# Minibinder interface with a HicB-like antitoxin

The target is the HicB-like antitoxin of a HicAB toxin-antitoxin system from Actinomycetes.

Target sequence: MRTYVAIAERSGDWWAISVPELPGVFTQAKTLERGEAMAREAIALMVDVPAHMVEVKLETEVPAAAHELDDLRLARRRRAEASEREAVNLVKAAQRLTSVMSVRDAGKVLGVSYQRVSQLSRTRLPAVGEKSARRRTTT

Starting binder sequence: NEEILEMLDGMESFVESFLESSNGNDPEYKEPFVTVFTGFVELLMELLKRFDLDDETRERIKRFIKYLFQQMEEIFERFQEEQKKKQ

Predicted starting complex, target first:
Amino acid sequence: MRTYVAIAERSGDWWAISVPELPGVFTQAKTLERGEAMAREAIALMVDVPAHMVEVKLETEVPAAAHELDDLRLARRRRAEASEREAVNLVKAAQRLTSVMSVRDAGKVLGVSYQRVSQLSRTRLPAVGEKSARRRTTT
Amino acid sequence: NEEILEMLDGMESFVESFLESSNGNDPEYKEPFVTVFTGFVELLMELLKRFDLDDETRERIKRFIKYLFQQMEEIFERFQEEQKKKQ
């Protein structure tokens, strides 16, 4: 089972489907669902395997809305980063509060249950600059 | 199978005539061009799946599918070039 990236570019009323890893694969379809199916069949043909052995990751391009889609992707990334920072800061706050007060009082300060405070106080945060602590433990 | 080989001959002749008559630079011909060639690719892939074809016929069908892909890509590239000139 192998995954191929297929690029679906909007062109008029059609999607133009290409596969960068396999330059001889090019097709068009009215819908993304049909385009993915055609790409899977075409890839399977070109690499000579049954179609069920092929996975397709369809990436879309819509030139008429590229600016709006880029803005949306950026906004989503910023929201994901903010959510990650919030999670880290909640752990830090819970750990600081439980060093000087009860878990029940810390829960009222943070707006979460005291059981959640207890979980947060036991959570290990990566060191500053450490983004993938689990990778350091797998060598 | 003789019937499948005759169908392939007919499809190849039709595609050659269609390409000669369509003048691939005309934007109005993109939709009929794509529809016909995509339909042929779908039919050819179905033949490969439904019939136990000998190796020679199977390879001929694969070559024809690759040819149709190439033709569709060339038309798409010409269409994109014409769109860029209008901007």

All structures and all changes in binding described here come from computation, not from measurement.

## Binder helices 2 and 3

The first design carries M45H in binder helix 2 and underperforms the starting binder in silico. M45 lies against E41 and A42 of a target helix, whereas the histidine variant cannot be placed reliably on the target. A short, polar ring may be a poor substitute for methionine's nonpolar reach.

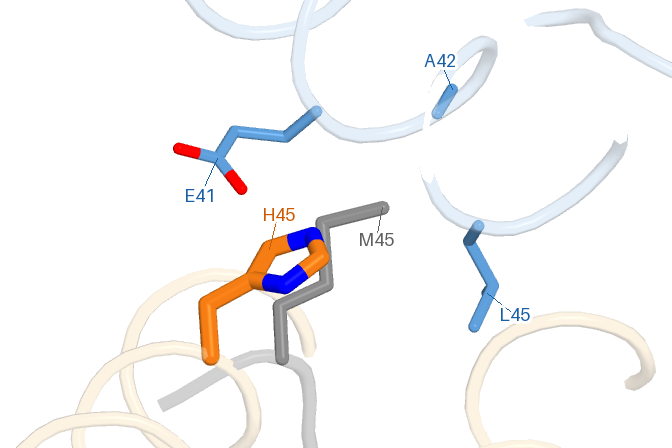
M45H near target E41, A42 and L45, with the old side chain in gray, the new one in orange and target residues in blue. Throughout, dashed lines are the polar contacts of just the one model drawn; only those that persist from model to model count as bonds in the text.

P32N, also in helix 2, is superior by the score and becomes the incumbent. Neither residue makes a lasting contact with the target, so the contacts do not explain the gain. Proline lacks a backbone amide hydrogen, and its removal may let the helix form more regularly.

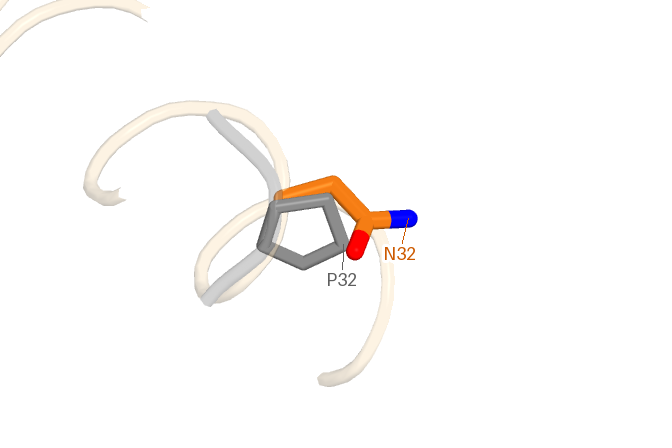
P32N, with no target residue close enough to be drawn.

With E73K in helix 3, the modelled interaction gets stronger, and the swap is kept. Both side chains rest against target F26, and binder F69 picks up contact with target V25. Lysine's longer aliphatic stem and positive charge may suit the neighboring aromatic ring, although it forms no salt bridge with the target.

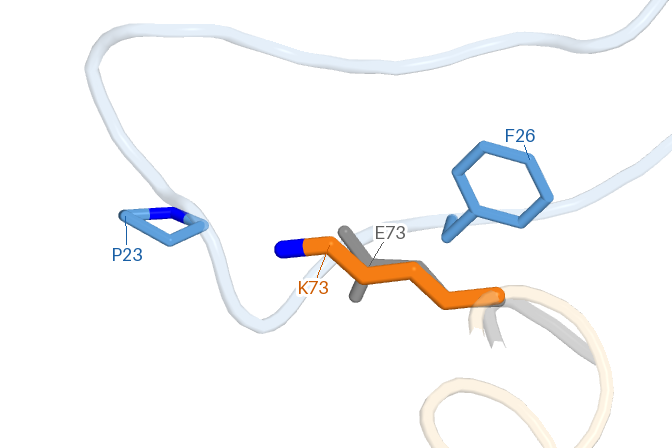
E73K beside target P23 and F26.

E42I in helix 2 is inferior to the incumbent by the score. Isoleucine still touches target M38 but cannot reproduce the glutamate's salt bridge to target R34. Further along, binder E31 loses its hold on target W14 and approaches the like-charged target D13. The lost charge pair probably helps position the helix.

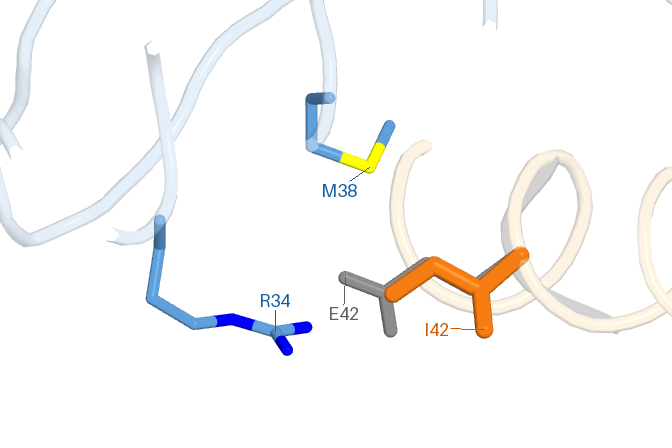
E42I with target R34 and M38.

## The target's W14 and F26 surfaces

The design combining E31L, K66R, F76L and Q80K underperforms by a wide margin in silico. Binder E31 hydrogen-bonds to target W14 and pairs with target K30, while leucine finds no stable partner. In helix 3, L76 keeps target F26 but loses A16, R66 still meets target M46, and K80 turns a hydrogen bond with target E9 into a salt bridge. The losses at binder positions 31 and 76 plausibly outweigh that new pair, though no swap is isolated.

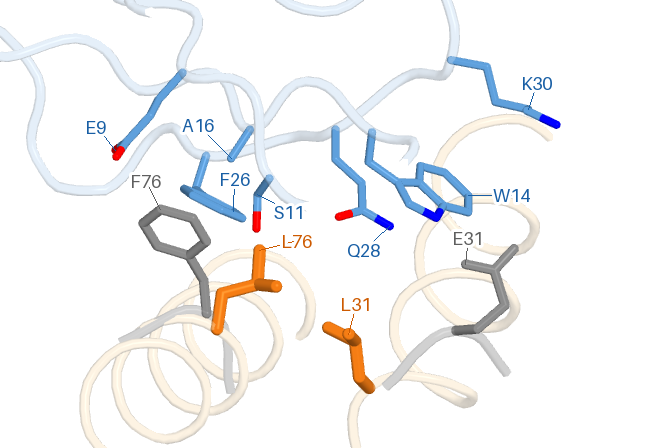
F76L and E31L among target residues including W14, A16, F26 and K30.

V34T and K66I together strengthen the modelled interaction, and both pass into the incumbent. Threonine keeps valine's contacts with target W14 and Q28, and isoleucine keeps lysine's with target M46. Binder M45 also reaches target L45, whose backbone now accepts a hydrogen bond from binder K62. A nonpolar neighbor may suit M46, but the credit belongs to the pair.

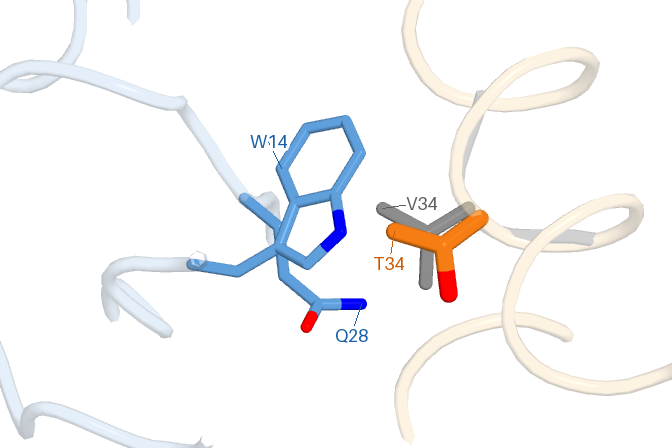
V34T against target W14 and Q28.

E31K with F69T is far inferior by the score. Binder K31 loses the links to target W14 and K30, bringing a positive charge where an acid paired with lysine. In helix 3, F69 spans target V25, F26, T27 and A42. The smaller threonine retains only F26 of these, while touching target G24 and hydrogen-bonding to its backbone. The binder shifts, and new salt bridges from its R58 and K62 to target D48 evidently do not compensate.

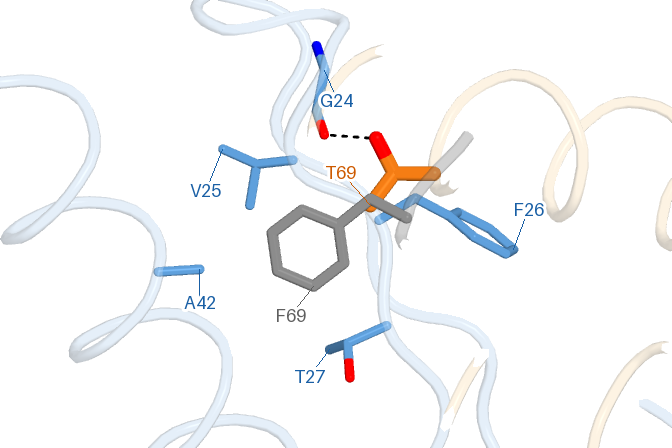
F69T with target G24, V25, F26, T27 and A42.

For E31Q, E42F, I65E and F69S combined, the modelled interaction is much weaker. No dependable binding arrangement emerges. The swaps remove the acids that pair with target K30 and R34, put a charge where I65 meets target L45, and strip away the ring at binder position 69. Any of these could contribute.

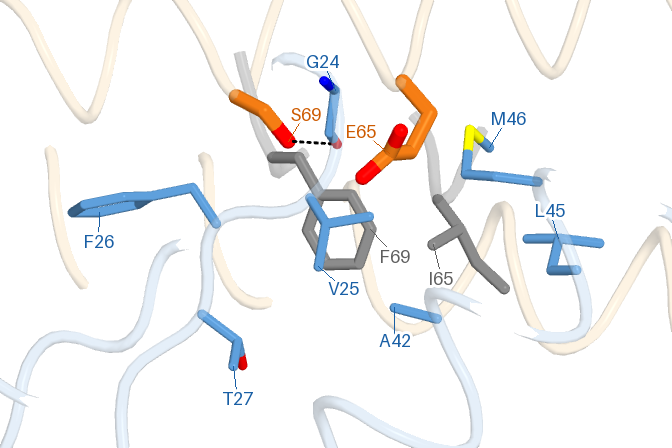
F69S and I65E near target residues including F26, A42, L45 and M46.

The pair E31M and M45V heavily underperforms the incumbent in silico. Binder M31 only grazes target W14 and cannot form a salt bridge with target K30. Valine at binder position 45 retains target E41 but falls short of A42 and L45. Helix 2 thus seems to loosen at two separate sites, despite a new hydrogen bond from binder T34 to target Q28.

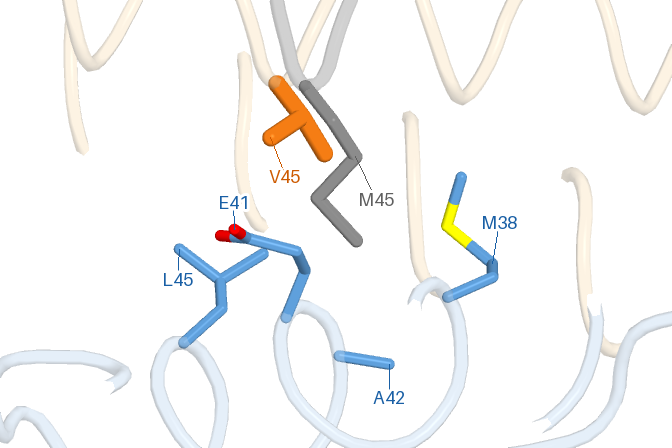
M45V facing target M38, E41, A42 and L45.

## Helix 2 across the target's strands and helix

The design with K30Y, E31D, T38V and M45Y outperforms the incumbent in silico, and all four swaps are carried forward. Where binder K30 hardly reaches target S11, tyrosine lies against target S11, W14 and Q28 and hydrogen-bonds to S11 and Q28. D31 preserves the hydrogen bond to target W14 and the salt bridge to target K30. Binder V38 adds W14 to its existing Q28 contact.

Y45 trades target L45 for M38, stays against E41 and hydrogen-bonds to the backbone of A42. Binder T35 and F79 also engage target W14 and G12, respectively. The tyrosines probably suit these partly polar surfaces by combining a broad ring with a hydroxyl, but individual contributions cannot be separated.

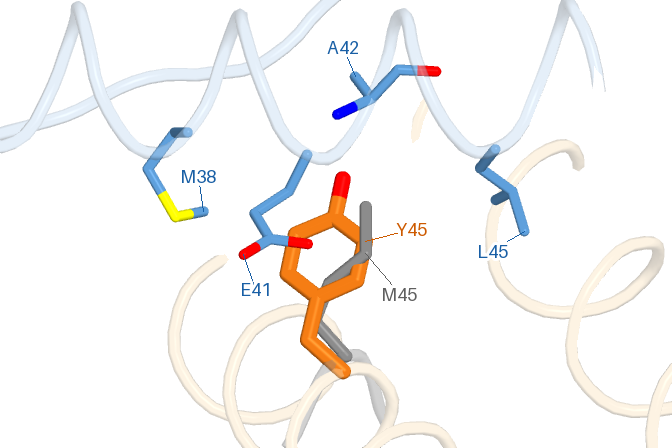
M45Y alongside target M38, E41, A42 and L45.

D31Y weakens the modelled interaction. The new ring contacts target W14 but gives up the hydrogen bond to it and the salt bridge to target K30, while binder Y30 loses target S11 and W14. This single swap suggests that an acid serves position 31 better than added aromatic surface.

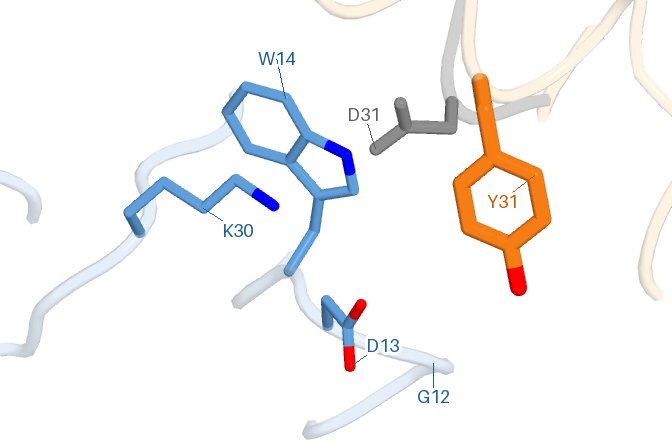
D31Y near target G12, D13, W14 and K30.

## The surface around target F26 and Q28

By the score, F69L is inferior to the incumbent. Leucine only brushes target F26, T27 and A42 and no longer reaches V25, and binder Y30 again loses target S11 and W14. Since leucine is also hydrophobic, the size and flat shape of phenylalanine appear to matter where the target's loop, strand and helix meet.

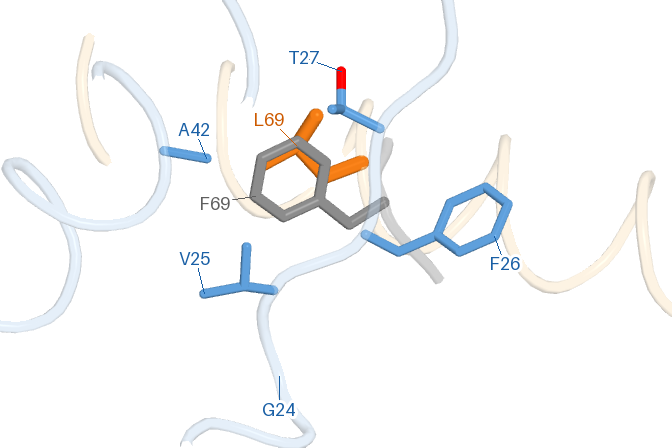
F69L with target G24, V25, F26, T27 and A42.

M72P underperforms severely in silico. Binder M72 sits against target F26 and T27, but the proline variant has no trustworthy placement. Proline removes the long side chain and probably also distorts helix 3, which carries the neighboring phenylalanines.

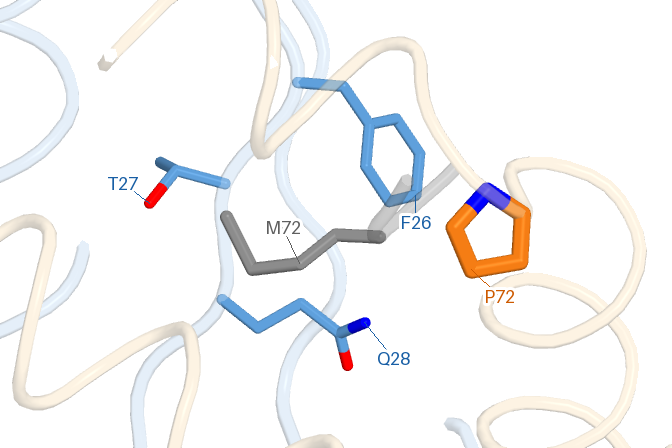
M72P laid onto the earlier design's pose, beside target F26, T27 and Q28.

V38W with K73I makes the modelled interaction far weaker. The contacts of binder V38 with target W14 and Q28, and of binder K73 with target F26, give way to an uncertain complex. Tryptophan may be too bulky for a site that holds valine or threonine, although the swap at position 73 could share the cost.

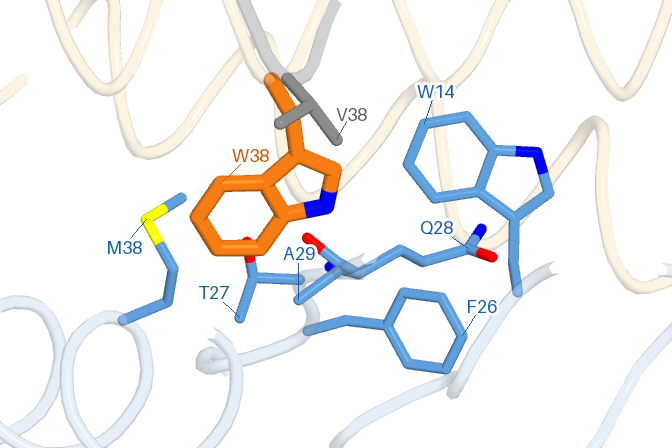
V38W laid onto the earlier design's pose, among target residues including W14, F26, Q28 and M38.

The combination of E42T and F76S is inferior by the score. Binder T42 loses the salt bridge to target R34 and makes only marginal contact with target M38. S76 keeps target F26 but drops S11 and A16. The missing charge pair and the reduced nonpolar coverage are both plausible causes.

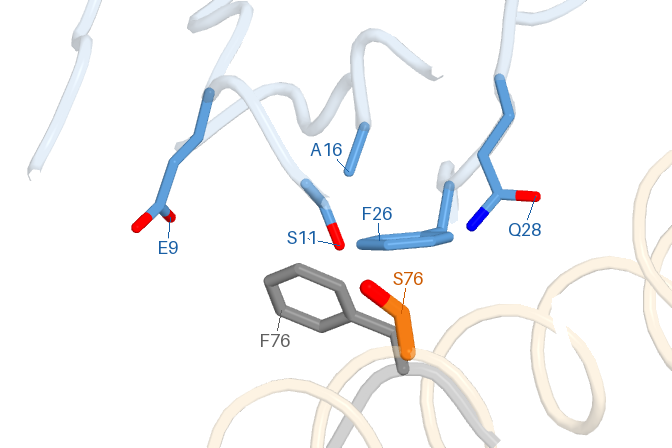
F76S opposite target E9, S11, A16, F26 and Q28.

## The flanks and center of the interface

T35L in helix 2 with K62M in helix 3 falls far below the incumbent in silico. Each new residue keeps its predecessor's partner, target W14 and L45 respectively. Binder D31 moves near the like-charged target D13, and the contact with target M38 passes from binder Y45 to V38. These modest changes do not readily explain so large a drop.

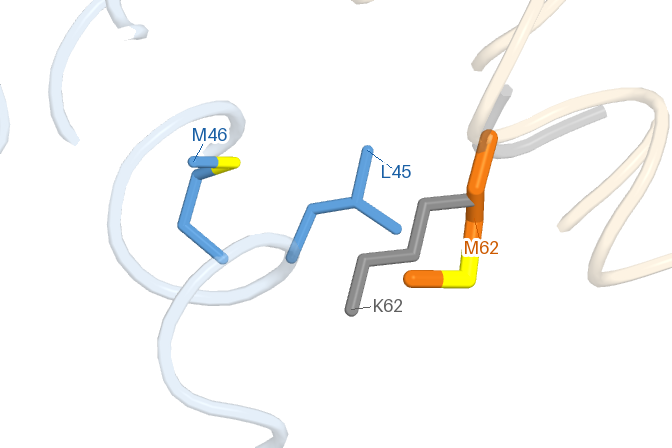
K62M next to target L45 and M46.

With D31V, V38N, E42V and M72S, the modelled interaction weakens sharply. The valines abolish the salt bridges to target K30 and R34, and S72 makes only faint contact with target F26 and Q28. Binder N38 leaves target W14, instead touching target M38 and hydrogen-bonding to the Q28 backbone. That bond seems too little to offset the combined losses.

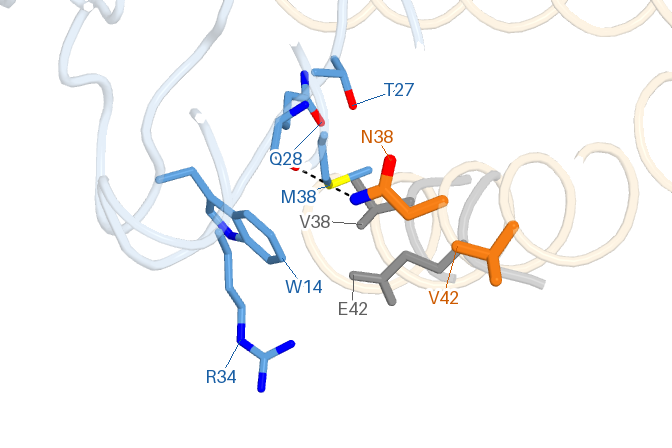
V38N and E42V with target W14, T27, Q28, R34 and M38.

K73R with F76V is about level with the incumbent by the score and is not adopted. Arginine keeps target F26 and adds a hydrogen bond to the backbone of target P23. Valine holds target A16 and F26 and exchanges S11 for Q28. Position 76 may therefore tolerate a smaller nonpolar residue that still covers A16, or the arginine may mask a loss.

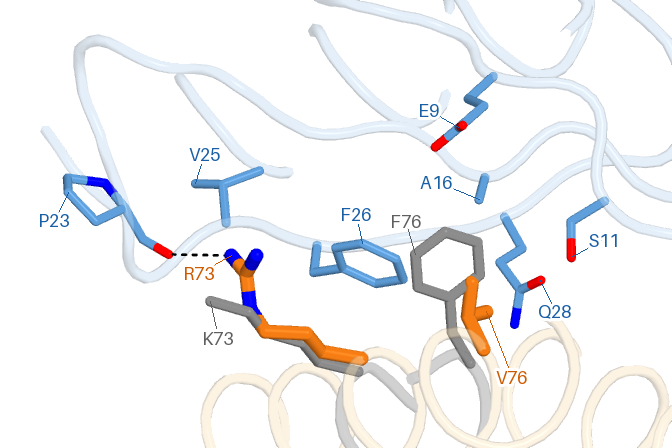
F76V and K73R near target residues including A16, P23, F26 and Q28.

T34M leaves the modelled interaction essentially unchanged, so the incumbent stays. Methionine meets target W14 and Q28 just as threonine does. Around it, binder Y30 loses target Q28, T35 loses target W14, and M72 moves from target F26 to Q28. The longer side chain appears to rearrange contacts without a net benefit.

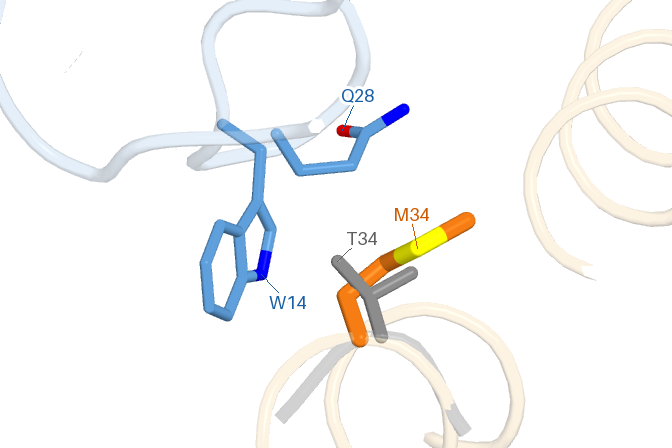
T34M against target W14 and Q28.

## What the target favors in a binder

The best design carries K30Y, E31D, P32N, V34T, T38V, M45Y, K66I and E73K. It far outperforms the starting binder in silico, and its interface is predicted with confidence.

Final binder sequence: NEEILEMLDGMESFVESFLESSNGNDPEYYDNFTTVFVGFVELLYELLKRFDLDDETRERIKRFIIYLFQQMKEIFERFQEEQKKKQ

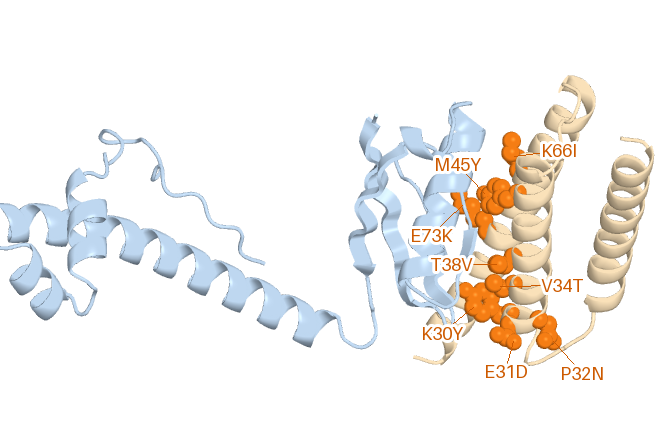
The final complex, with the target in pale blue, the binder in pale orange and side chains that differ from the start as orange spheres.

On binder helix 2, the predictions favor acids at positions 31 and 42, paired with target K30 and R34. Every design that loses either acid underperforms. Tyrosines at 30 and 45 and a compact valine at 38 are favored as a group, covering the target's W14–Q28 surface and its M38–A42 helix segment. Position 34 accepts threonine or methionine, and asparagine is preferred to proline at 32.

On helix 3, the predictions favor phenylalanine at 69, supported around target F26 by methionine at 72, lysine or possibly arginine at 73, and a nonpolar residue at 76 that reaches target A16. In the best design, isoleucines at 65 and 66 cover target L45 and M46.

The predictions argue against shrinking binder position 69, placing proline at 72, or using histidine at 45. Less certainly, because these swaps come in combinations, they also disfavor tryptophan at 38, valine at 45 and the pairing of leucine at 35 with methionine at 62.